# A minibinder against a bacterial ArsR family regulator

The target is a bacterial ArsR family transcriptional regulator.

Target sequence: MESATATRMFEALSSPVRLAVFRRLVREGPEGMVASAIAEALDLPPTNLSFHLKNLSQAGLVSATQEGRFQRYRAHVEVMVELISYLAEDCCAGAFEQCIELPLPTAPGRRRSTTRPARPVTRPTR

Starting binder sequence: SDEEAIRALIEAFKDDDDAFRDFLQRLDGGGDGEADEEFRRFFRAAMSAVANGDPELRHAIALIFVKLFVDVFGPDNEELTRLLEFLKRFS

Every structure and binding outcome here is a computer prediction, not a measurement.

## Along the binder's helix 4

We begin with I61L + F65N, which comes out far behind the starting design in the prediction. In the starting design, binder I61 touches target F10, while binder F65 lies against target F10, L13, M80, L83 and I84. After the edits, the model cannot place the binder with confidence. A small polar amide is probably a poor substitute for a ring in such oily surroundings, though we cannot separate the two edits. The starting design remains the template, the best design so far, on which each trial builds.

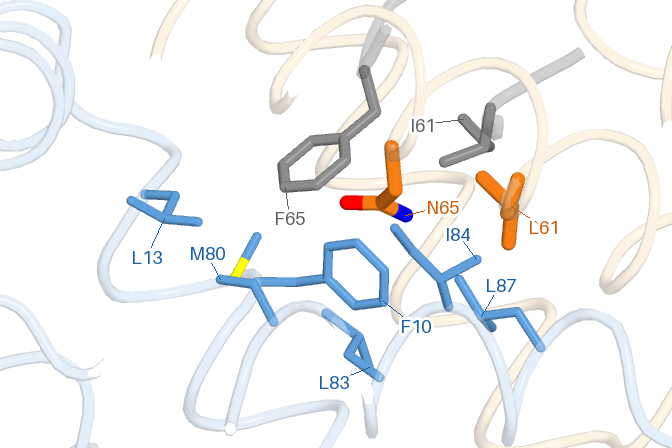
Binder edits I61L + F65N near target F10, L13, M80 and I84, with old side chains in gray, new ones in orange and target residues in blue. These views use one predicted model apiece and draw its polar contacts as dashes; only those that persist from model to model count as bonds in the text.

Next is F69M, and it is expected to enhance affinity greatly. The phenylalanine, also on helix 4, reaches target F22, R23, V26 and M80, whereas methionine keeps only M80. Nearby, binder D71 gains a salt bridge to target R27, and binder L27 meets target P16. A flexible side chain may let the surrounding surfaces settle better than a rigid ring does. F69M enters the template.

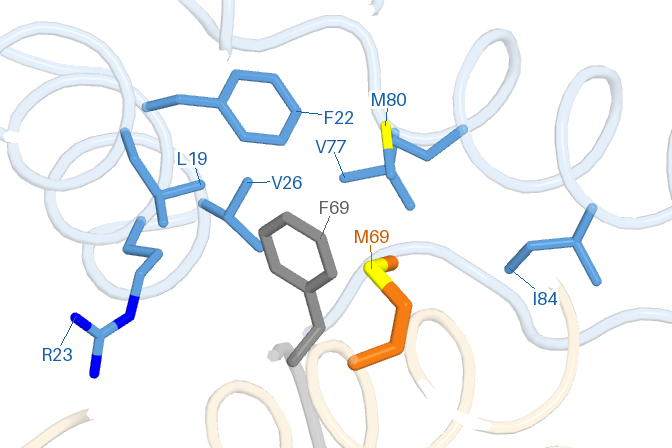
Binder edit F69M among target F22, R23, V26 and M80.

V72E + D76K is computed to be strongly unfavorable. Binder position 72 trades its contacts with target R23, V26 and R27 for a salt bridge to R23, and the pose shifts. In the loop after helix 4, binder D76 loses its salt bridge to target R112. A lysine there could repel that arginine, but this trial alone cannot assign the loss.

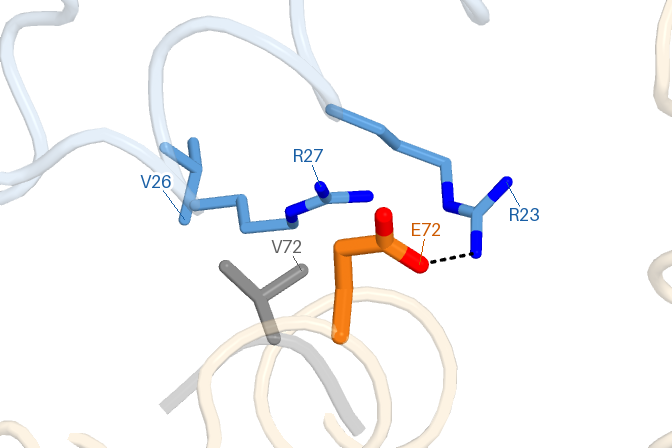
Binder edit V72E beside target R23, V26 and R27.

With V72E alone, the prediction is essentially level with the template. The glutamate stays against target R23 and V26 and pairs with both R23 and R27. As the pose shifts, however, binder D28 and D71 lose their salt bridges to these arginines, so we may simply be exchanging partners. The comparison implicates D76K in the previous loss. Neither edit is kept.

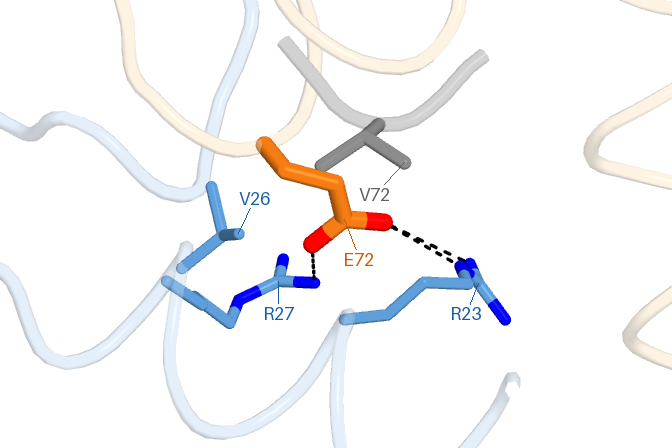
Binder edit V72E with target R23, V26 and R27.

R58A is expected to reduce affinity sharply. Early in helix 4, the binder's arginine lies along target Y86 and L87, hydrogen-bonds to their backbone and forms a salt bridge with target E89. Alanine retains only the L87 contact, and is probably too short to cover this edge of the site.

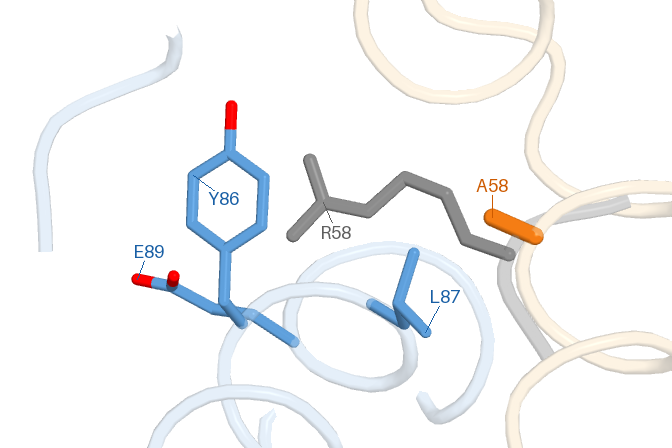
Binder edit R58A near target Y86, L87 and E89.

## The hydrophobic face across helices 3, 4 and 5

F43V + L83I falls far behind in the prediction. On helix 3, binder F43 covers target F10, L13 and S14, and the shorter valine misses L13. On helix 5, binder L83 only grazes target F96 and C99, while isoleucine rests against F96 and L104. Losing the ring could leave a hydrophobic gap, although either edit may be responsible.

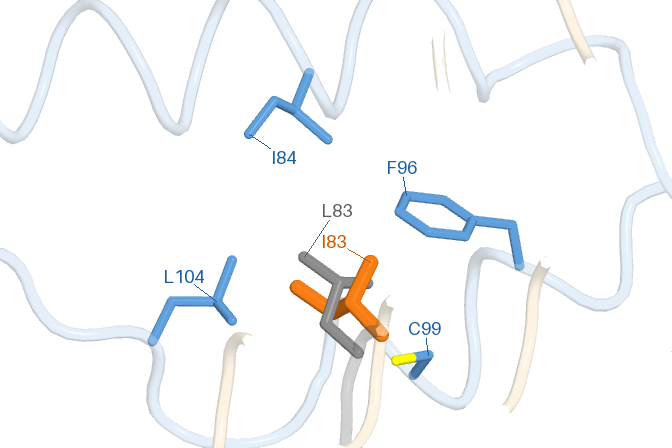
Binder edit L83I near target I84, F96, C99 and L104.

For A62L + R82H, the computed result is also very unfavorable. Binder A62 sits against target L87, and leucine extends to A88 as well. Binder R82 gives up a faint contact with target L102. Meanwhile, binder V50 parts from target S3, A6 and F10. Extra bulk at 62 may prop the surfaces apart, but that edit is not tested alone.

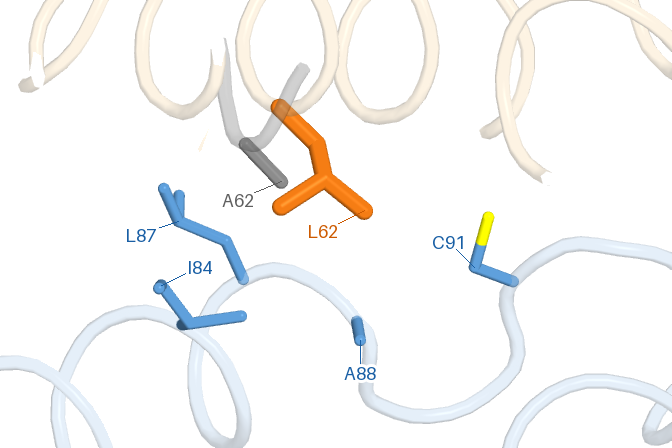
Binder edit A62L beside target L87 and A88.

Now take V50F + M69I, which trails the template by a wide margin in the prediction. Binder V50 nestles among target S3, A6, F10 and Y86, and binder M69 meets target M80. The edited binder has no reliable modelled placement. A ring may crowd the valine's niche, isoleucine may fit poorly at 69, or both.

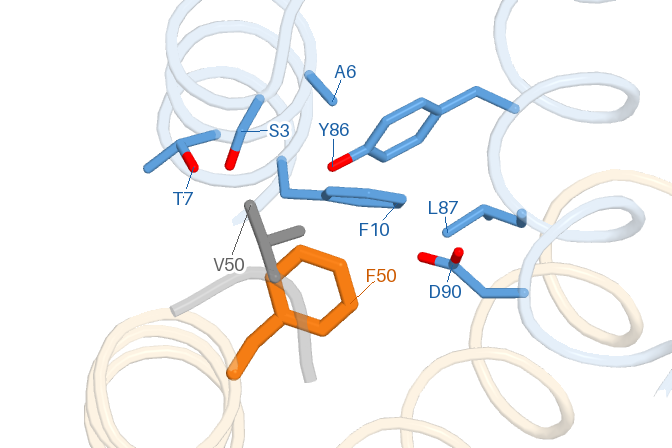
Binder edit V50F among target S3, A6, F10 and Y86.

## Around the target's R23, V26 and F10

F73L makes no appreciable difference to predicted affinity. At the end of the binder's helix 4, leucine touches target V26 and V77 just as phenylalanine does, so a ring seems unnecessary. Binder M69 gains target V77, while binder D71 loses its bridge to target R27. The template stays as it is.

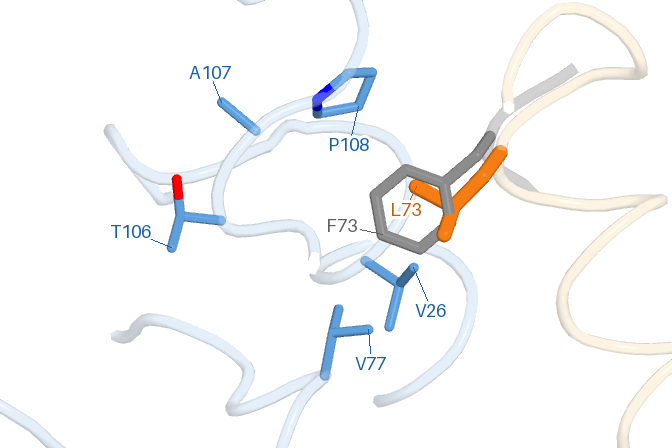
Binder edit F73L beside target V26 and V77.

D36E + V72E comes out ahead in the prediction. Binder E72 again pairs with target R23 and R27, displacing binder D71. The pose shifts, bringing binder L24 to target L19, binder I61 to target F10 and binder M69 to target F22. Since V72E alone is neutral, D36E seems to matter, at least in combination. Yet neither acid at this helix 3 position holds a lasting target contact, so the contacts do not explain its role. Both edits join F69M in the template.

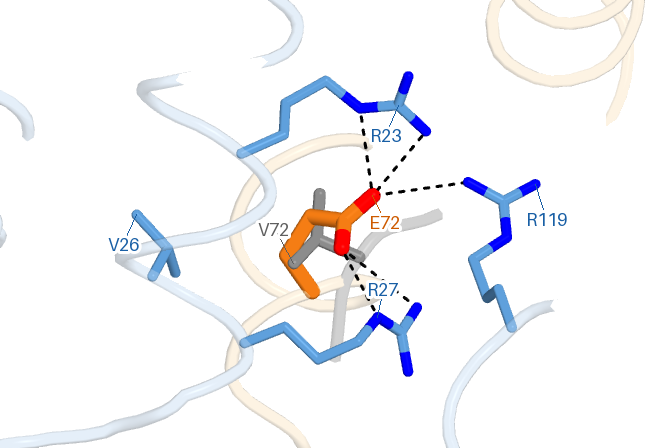
Binder edit V72E facing target R23, V26 and R27.

F43L is computed to be highly unfavorable. In this template, the binder's ring spans target F10, L13, S14 and L19. Leucine reaches only L13 and S14, and neighboring binder F39 loses target S14 and S15. Together with the earlier valine, this suggests that hydrophobic character is not enough, and that the site needs the breadth of the ring.

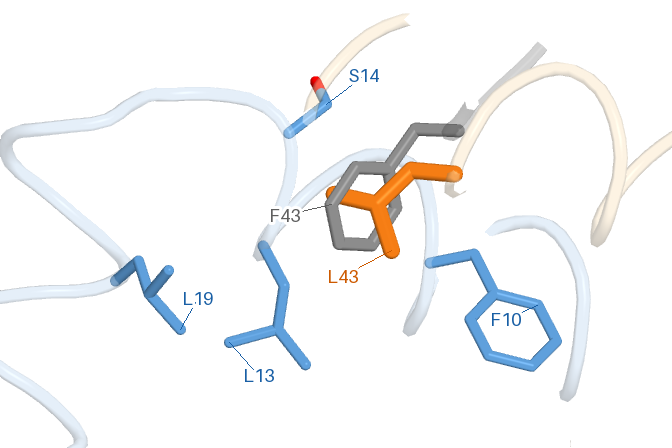
Binder edit F43L among target F10, L13, S14 and L19.

D28F is expected to reduce affinity. On helix 2, binder D28 has no persistent partner in this template, and phenylalanine does find target L19. But the pose moves, and binder L24 loses target L19 and R23. The new ring appears to compete with a neighbor already covering that surface.

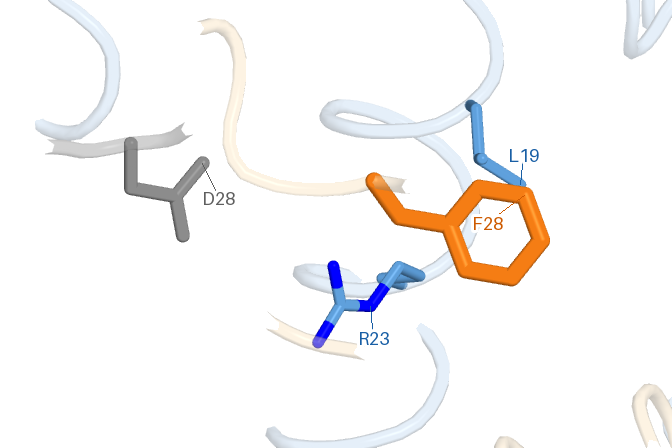
Binder edit D28F near target L19 and R23, with the old binder overlaid on the new pose.

M69I, now by itself, comes out behind in the prediction. Binder M69 at this stage touches target F22, V26, V77 and M80, while isoleucine manages only M80. With both phenylalanine and isoleucine faring worse, we can infer that this pocket suits a long, unbranched side chain.

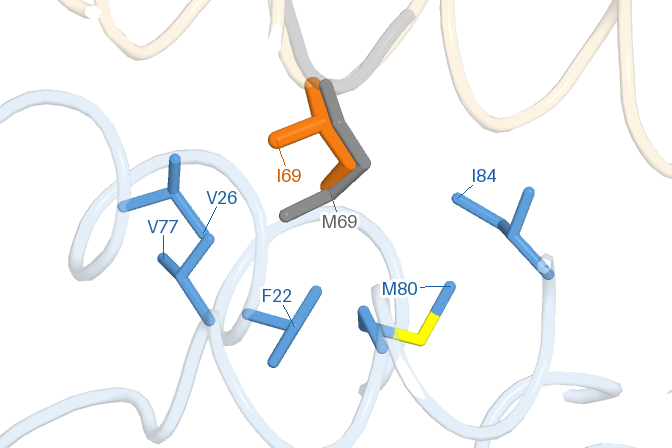
Binder edit M69I among target F22, V26, V77 and M80.

## The flanks of the interface

R58Q leaves predicted affinity about where it is. Here binder R58 lies along target Y86 and L87 without its earlier polar bonds. Glutamine keeps L87, and binder V50 picks up Y86. The positive charge therefore looks dispensable in this template. Glutamine may cover more surface than alanine, although their similar contacts and different templates leave that uncertain. We retain the arginine.

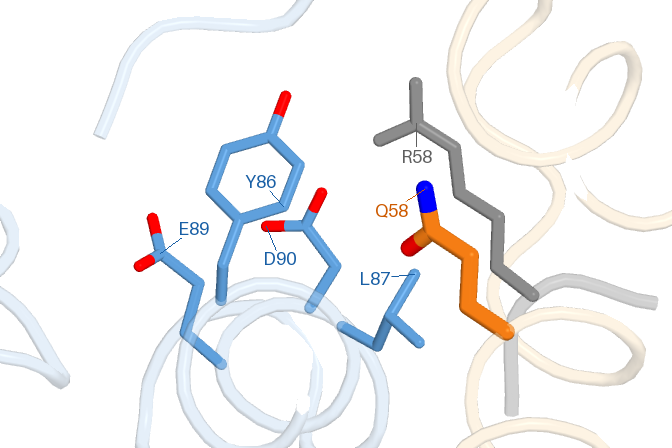
Binder edit R58Q near target Y86 and L87.

The prediction finds I61V + F86M unfavorable. Binder V61 preserves the contacts with target F10 and L87. On helix 5, binder F86 meets target C91, C92, C99 and I100, whereas methionine loses C91 and C92 and picks up F96. Binder F90 also loses target C91. Weaker coverage of the cysteines is a plausible cause, but the smaller residue at 61 may contribute.

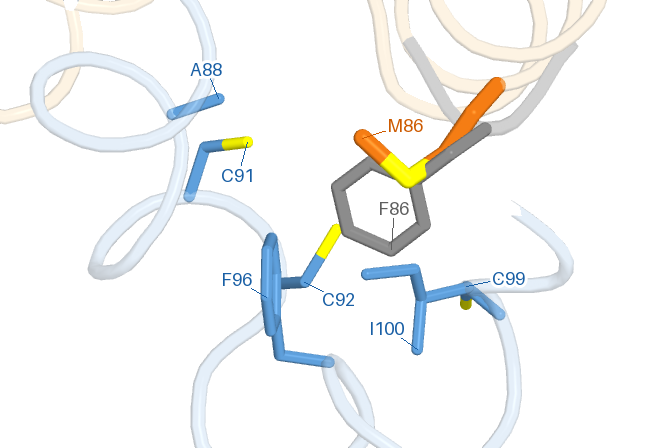
Binder edit F86M among target C91, C92, F96, C99 and I100.

E79D is computed to be roughly neutral. Shortening this acid on the binder's helix 5 removes its contact with target V81, which apparently contributes little. The edit is not carried forward.

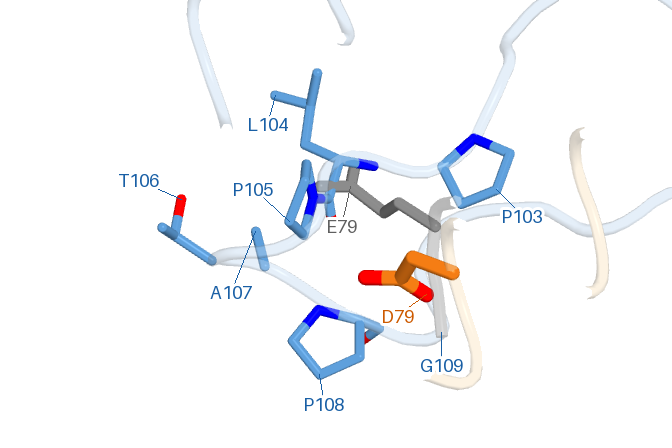
Binder edit E79D near target P103 through G109, with the old binder overlaid on the new pose.

F73L, tried on the template containing D36E + V72E, is expected to enhance affinity. Leucine again keeps target V26 and V77, and binder M69 lets go of target F22. Those contacts do not account for the gain, but the contrast with the earlier trial suggests that an edit's value depends on its surroundings. F73L is kept.

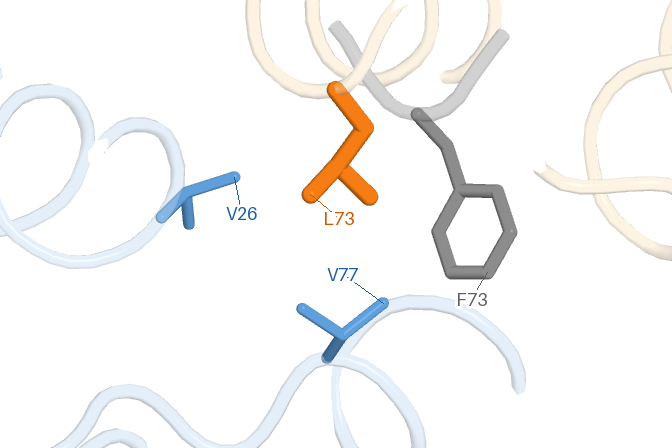
Binder edit F73L next to target V26 and V77.

## The whole interface

The best design overall carries D36E + F69M + V72E + F73L. It comes out far ahead of the start in the prediction, with a confidently modelled interface.

Final binder sequence: SDEEAIRALIEAFKDDDDAFRDFLQRLDGGGDGEAEEEFRRFFRAAMSAVANGDPELRHAIALIFVKLMVDELGPDNEELTRLLEFLKRFS

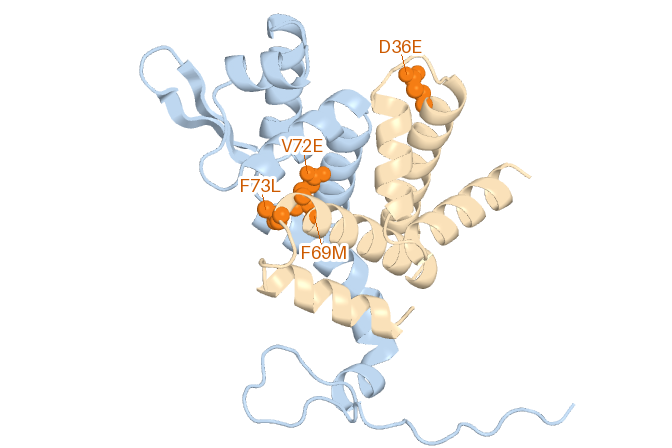
The final complex, with the target in pale blue, the binder in pale orange and the side chains that differ from the start as orange spheres.

So what does this target want? The predictions favor a closely fitted hydrophobic face. That means an aromatic ring at binder 43 against target F10, L13 and L19, and a flexible methionine at binder 69 against target V26, V77 and M80. Paired edits suggest, less firmly, keeping binder F65 over target F10, M80 and I84, binder F86 by the target's cysteines, and small side chains at binder 50 and 62.

At the rim, the predictions favor glutamate at binder 72 facing target R23 and R27 when E36 accompanies it, and leucine at binder 73 in that setting. Binder 58 accepts arginine or glutamine. They argue against shrinking binder 43, alanine at 58, isoleucine or phenylalanine at 69, phenylalanine at 28, and probably lysine at 76.